# A nanobody against a DUF1349 domain-containing protein

A methionine in a loop of the DUF1349 domain-containing protein marks this site, offering a flexible, hydrophobic side chain among prolines, a phenylalanine and several acidic residues. The binder is a nanobody (VHH). All structures and binding outcomes here are computed rather than measured.

Target sequence: MIPEVAGLPPLEWTSSPGHASYDQTEGTLTLTAAPGVDWTNDSLGGEAQHGATALGFRAPSAFSLSARVLVSSPRTTFDAGVLALWADSEHWAKLCFEYSPQGEAMVVSVVTNQYSDDSNGPVWTAPWVYLRVSRVGPAWAFHSSADGREWSFVRLFRLDTEKPVHVGFMSQAPMGDSCEARFDSIEFSETSPENLRDGS

Starting nanobody: DVQLQASGGGSVQAGGSLRLSCVASQNDSGMYSAGWYRQVPGSQRERVALIYRSFILYAGSVEGRFTISRDNAKNSIYLQMNNLKPEDSAVYYCRALHASGYWGQGTQVTVSS

Numbering is sequential along each chain and follows no antibody scheme. Initially, binder L50, Y52, F55 and L57 in CDR2 and L97 in CDR3 surround that methionine, target M175. Each mutant is made from and compared with the working design, the best so far.

## D28→N/Y32→W/R53→G

Following D28→N/Y32→W/R53→G, the complex shows severely impaired predicted binding. In CDR1, binder D28 grazes target E47 and Y32 lies along target E47, A48 and Q49. In CDR2, R53 hydrogen-bonds to target T40 and forms a salt bridge with D42. The mutant cannot be placed reliably, leaving the cause unresolved, and is dropped.

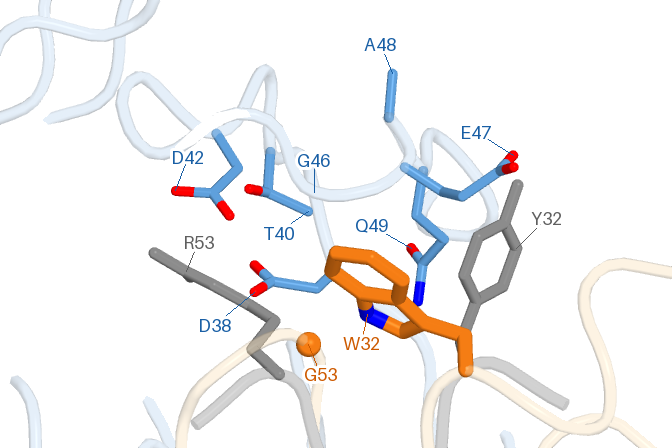
Y32→W/R53→G near target T40, D42 and E47–Q49, with old side chains gray, new ones orange and target residues blue. The close-ups each come from a single predicted structure, whose polar contacts are dashed; a bond that most other predictions lack is treated as absent in the text.

## L50→F/R53→Y/L97→N

The binder receives L50→F/R53→Y/L97→N, and the predicted outcome is essentially no change. Binder F50 still meets target M175, while Y53 trades the salt bridge for packing against target T40, D42, G46 and E47 and a hydrogen bond to the E47 backbone. Binder N97 loses leucine's contacts with target P35, G36, M175 and G176. Gains may offset losses; the starting design stays.

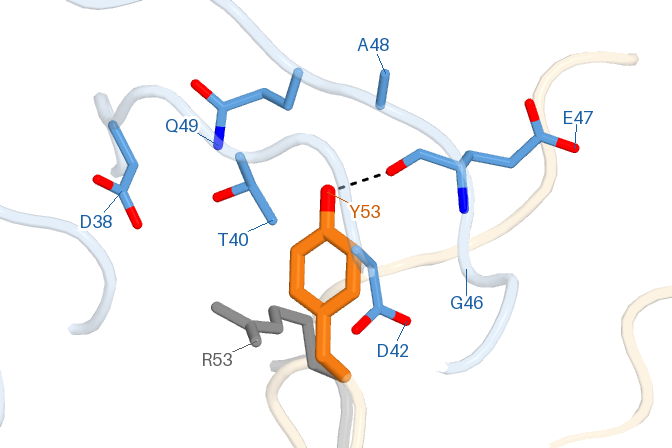
R53→Y beside target T40, D42, G46 and E47.

## L57→I

If you make L57→I, predicted binding stays put. Binder L57 touches target T77 and M175, whereas isoleucine, branched nearer the backbone, keeps only M175. Packing against T77 therefore seems to contribute little. The replacement is not adopted.

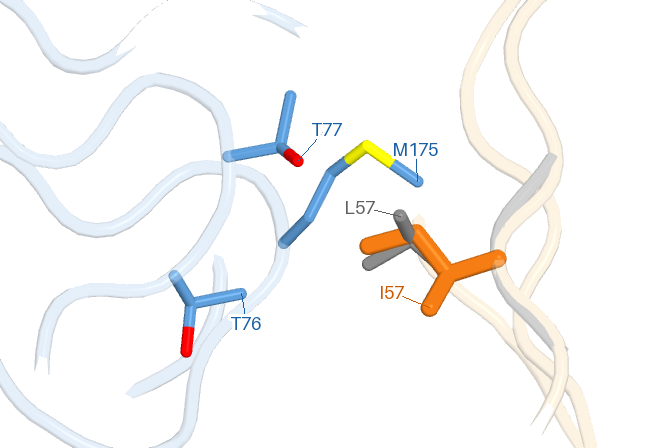
L57→I beside target T76, T77 and M175.

## Y52→L/L57→N

Following Y52→L/L57→N, modelled binding is greatly impaired. Binder Y52 normally hydrogen-bonds to target D38 and rests against F78, P174 and M175. Leucine offers neither hydroxyl nor ring, and asparagine makes binder position 57 polar beside target M175. Either could matter, but the mutant has no dependable pose to inspect and is discarded.

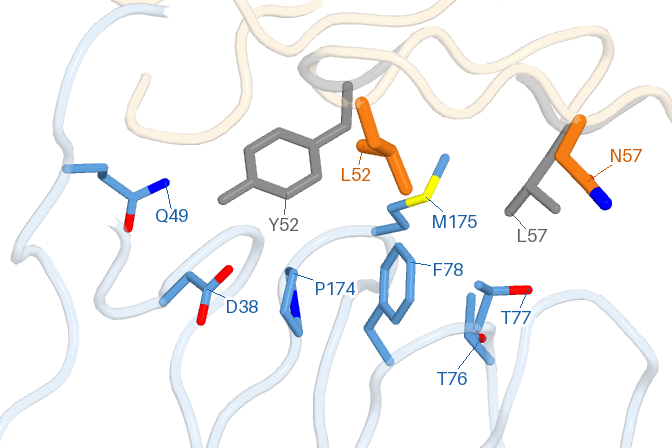
Y52→L/L57→N laid onto the working design's pose, near target D38, T77, F78 and M175.

## D28→G/Y52→L/R53→K

With D28→G/Y52→L/R53→K, the predicted outcome is a steep decline, and no trustworthy pose emerges. Binder D28 only brushes the target, and lysine preserves the positive charge facing target D42. Suspicion falls on the repeated loss of binder Y52, although it is not isolated. The starting design remains.

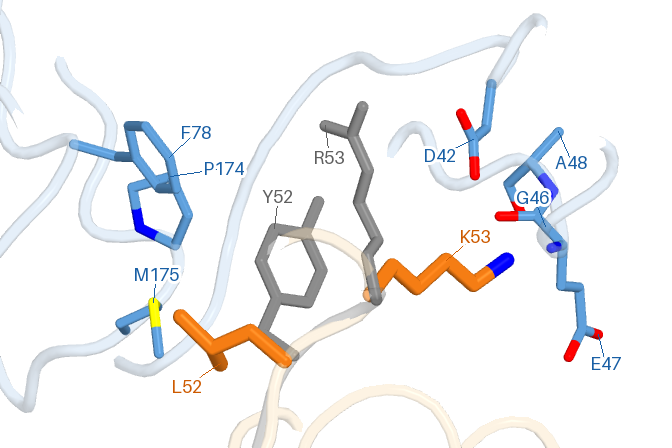
Y52→L/R53→K laid onto the working design's pose, near target D42, F78, P174 and M175.

## A99→G

If you make A99→G, predicted binding goes up. Alanine at this CDR3 position has no lasting target contact, but glycine forms a backbone-to-backbone hydrogen bond with target P35, perhaps because the loop settles more freely. Binder Y32 shifts from target E47 and A48 to G36, and binder Y52 gains a hydrogen bond to target Q49. This becomes the working design.

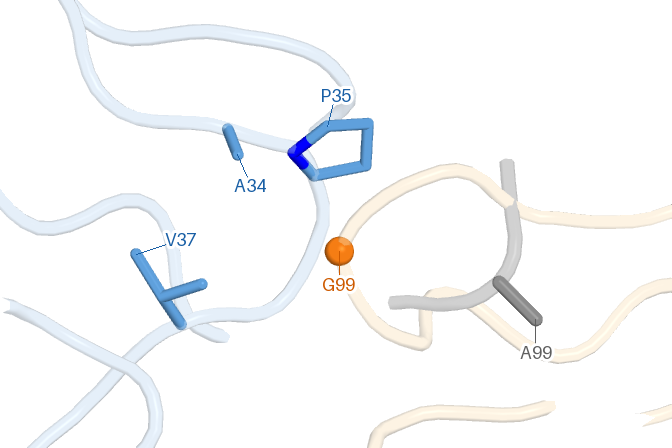
A99→G near target A34, P35 and V37, with the old binder laid onto the new pose.

## Y32→N/G99→K

Following Y32→N/G99→K, the complex shows impaired predicted binding. The smaller binder N32 keeps target Q49 but loses G36, and binder K99 lacks the backbone bond to target P35. Both replacements loosen contact with the same target loop, a plausible reason for the decline. Neither is kept.

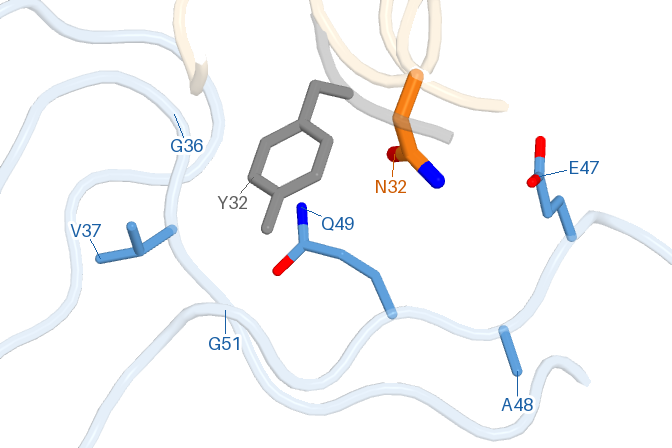
Y32→N among target G36, V37, Q49 and G51.

## Y52→E/R53→Y/F55→M

The binder receives Y52→E/R53→Y/F55→M, and the computed outcome is a large decline, with no reliable pose. Glutamate would put a negative charge near target D38, and methionine removes the ring lying against target F78, P101 and M175. Since R53→Y is tolerated in an earlier combination, these two are likelier causes. The working design stands.

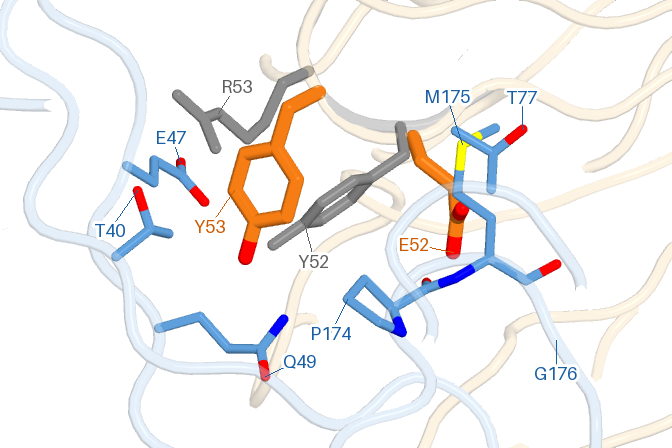
Y52→E/R53→Y laid onto the working design's pose, near target T40, Q49, P174 and M175.

## F55→Y

If you make F55→Y, predicted binding goes down. The ring still meets target F78, P101 and M175, so local contacts do not explain the loss. Elsewhere, binder Y32 leaves target G36, Y52 loses its bond to target Q49, and R53 packs less against target D42, suggesting a subtle shift. Phenylalanine stays.

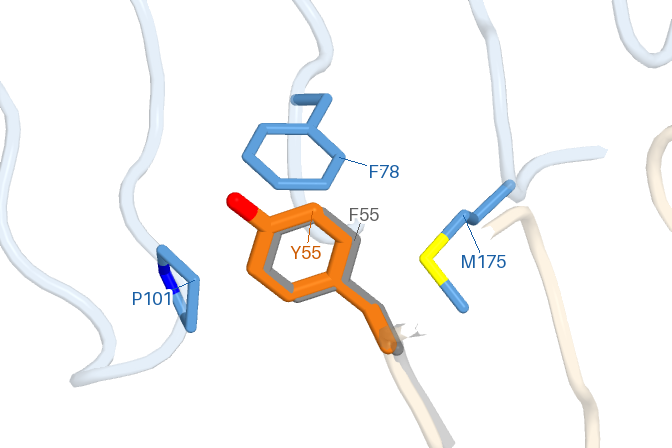
F55→Y against target F78, P101 and M175.

## F55→W/R95→K/G99→W

Following F55→W/R95→K/G99→W, modelled binding is sharply impaired. Binder W55 keeps phenylalanine's partners. In CDR3, K95 loses the salt bridge to target D177 despite retaining the charge, possibly through shorter reach, and W99 loses the bond to target P35. These effects cannot be separated, and the mutant is set aside.

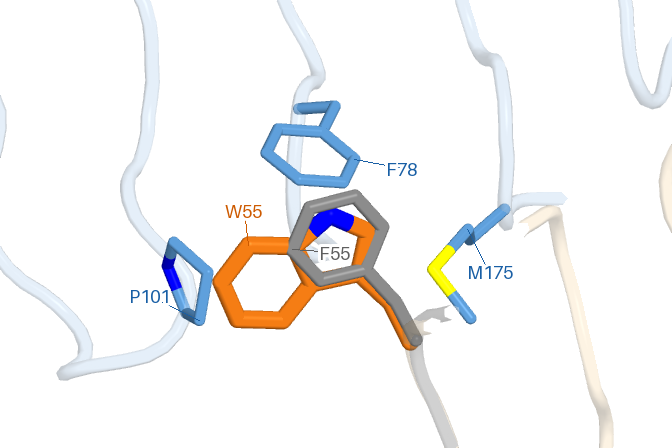
F55→W against target F78, P101 and M175.

## F55→Y/L57→E/G101→S

With F55→Y/L57→E/G101→S, the predicted outcome is an improvement. Binder E57 exchanges hydrophobic packing for a hydrogen bond to target T77, which binder Y55 now also touches. In CDR3, S101 skims target P35 and D177, where glycine has no steady contact. Because F55→Y alone is unfavorable, the gain probably comes from its companions or the combination. All three enter the working design.

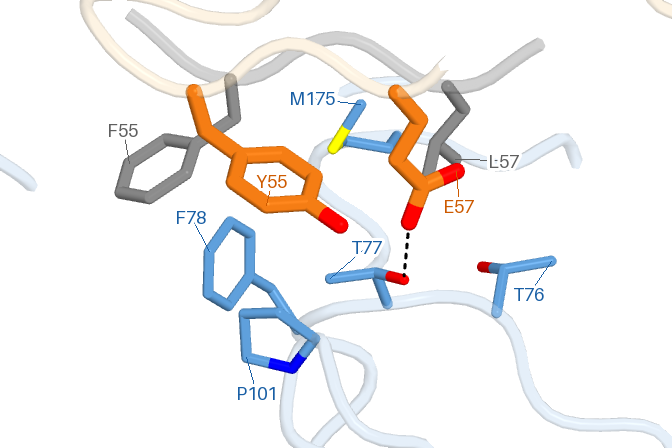
F55→Y/L57→E beside target T77, F78, P101 and M175.

## Y52→R/Y55→W/E57→H

If you make Y52→R/Y55→W/E57→H, predicted binding falls steeply. Binder R52 forms a salt bridge with target D38 and still meets F78, P174 and M175. Binder W55 keeps its neighbors, while H57 loses the bond to target T77. That loss, or burying a charge among hydrophobic groups, may outweigh the new ion pair. Nothing is carried forward.

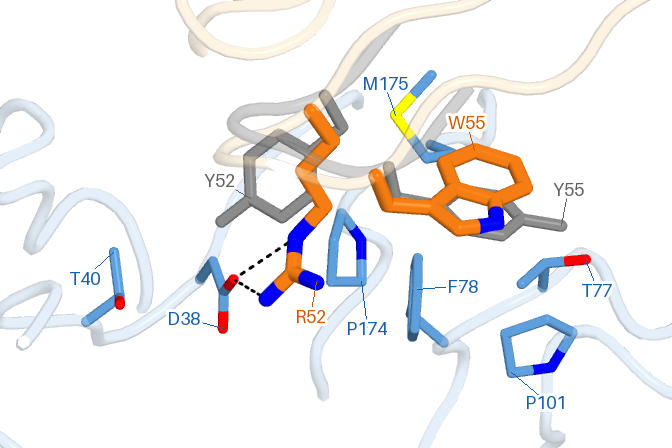
Y52→R/Y55→W near target D38, F78, P101 and M175.

## R53→N/G99→F/S100→R

Following R53→N/G99→F/S100→R, predicted binding is about unchanged. Binder N53 gives up target T40 and D42 but hydrogen-bonds to the E47 backbone. Binder F99 retains the bond to target P35, which thus does not require glycine, and adds packing against V37 and G51. Binder position 100 remains peripheral. The changes may balance, and the working design stays.

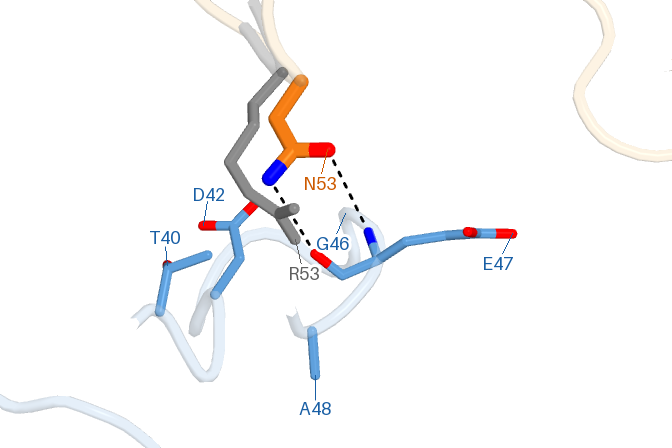
R53→N near target T40, D42, G46 and E47.

## Y55→F/R95→P

The binder receives Y55→F/R95→P, and the predicted outcome is a large decline. Binder F55 loses target T77, and P95 loses the salt bridge to target D177. Proline could also distort the base of CDR3. Since phenylalanine serves in earlier working designs, R95→P is the likelier cause. The mutant is dropped.

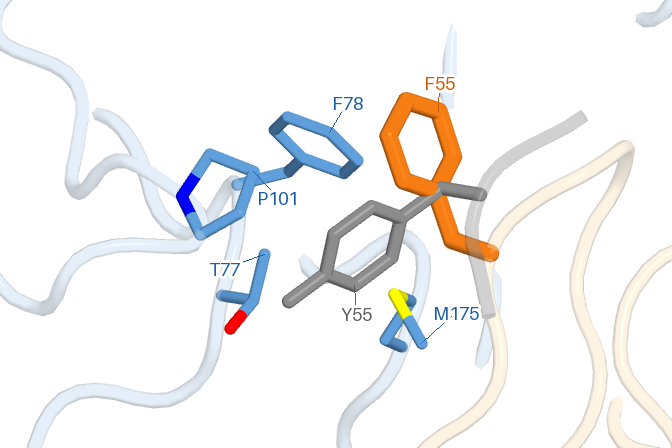
Y55→F beside target T77, F78, P101 and M175.

## S100→A

If you make S100→A, predicted binding holds roughly level. Either residue at this CDR3 position only grazes target P35, so the hydroxyl appears dispensable. The working design keeps serine.

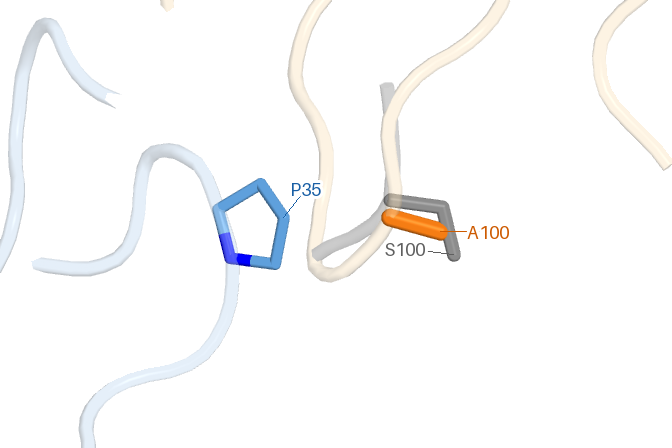
S100→A beside target P35.

## A34→M/L50→I

Following A34→M/L50→I, the complex shows improved predicted binding. Binder I50 rests against target M175 as leucine does, and binder position 34 in CDR1 has no steady target contact before or after. Nearby, binder M31 gains packing against target E47 and Q49 and a backbone hydrogen bond to Q49, while binder Y52 loses its own bond to that glutamine. An indirect rearrangement of CDR1 is plausible, though neither replacement can be credited alone. Both are kept.

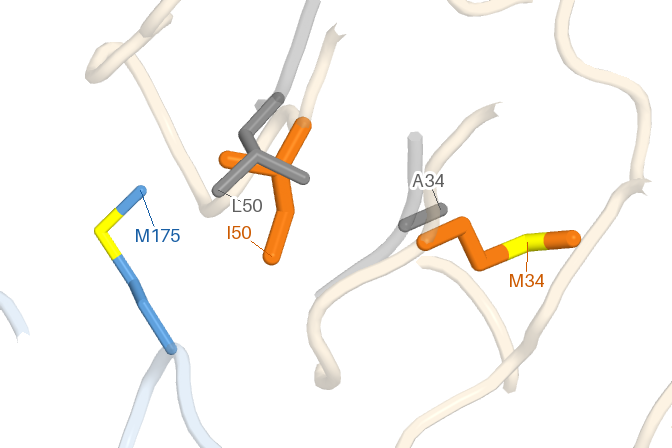
L50→I/A34→M shown with target M175.

## The final design

The best design carries A34→M/L50→I/F55→Y/L57→E/A99→G/G101→S. It is predicted to bind far better than the starting nanobody, and its interface is modelled with confidence.

Final sequence: DVQLQASGGGSVQAGGSLRLSCVASQNDSGMYSMGWYRQVPGSQRERVAIIYRSYIEYAGSVEGRFTISRDNAKNSIYLQMNNLKPEDSAVYYCRALHGSSYWGQGTQVTVSS

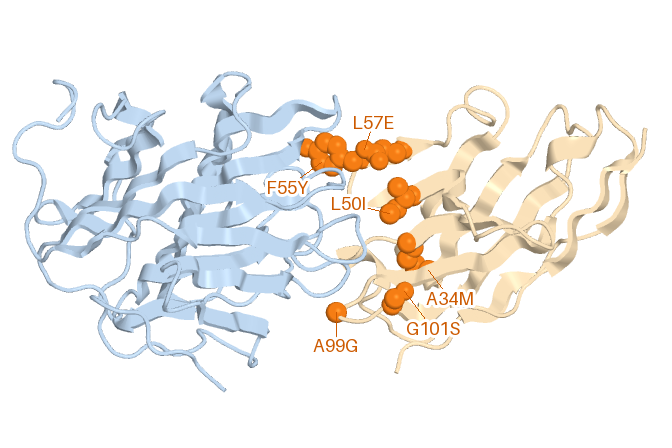
The whole final complex, with the target pale blue, the binder pale orange and side chains that differ from the start as orange spheres.

## What this target wants from a binder

The predictions favor a hydrophobic surround for target M175, supplied by binder I50, Y52 and L97, with binder S33 and R47 hydrogen-bonding to the target backbone at P174 and M175. Tyrosine seems especially suited to position 52, combining ring packing with a bond to target D38.

Around this core, they favor binder R95 opposite target D177, glutamate at 57 bonded to target T77 alongside an aromatic residue at 55, and a residue at 99, such as glycine, whose backbone reaches target P35. Binder M31 and Y32 cover target Q49. Binder position 53 appears more tolerant: tyrosine and asparagine each find alternative contacts in combinations that leave predicted binding level.

The predictions argue against replacing binder Y52 or R95, since every such mutant fares far worse, although each also carries other replacements. The same caution applies to tryptophan at 55, and F55→Y is disfavored on its own.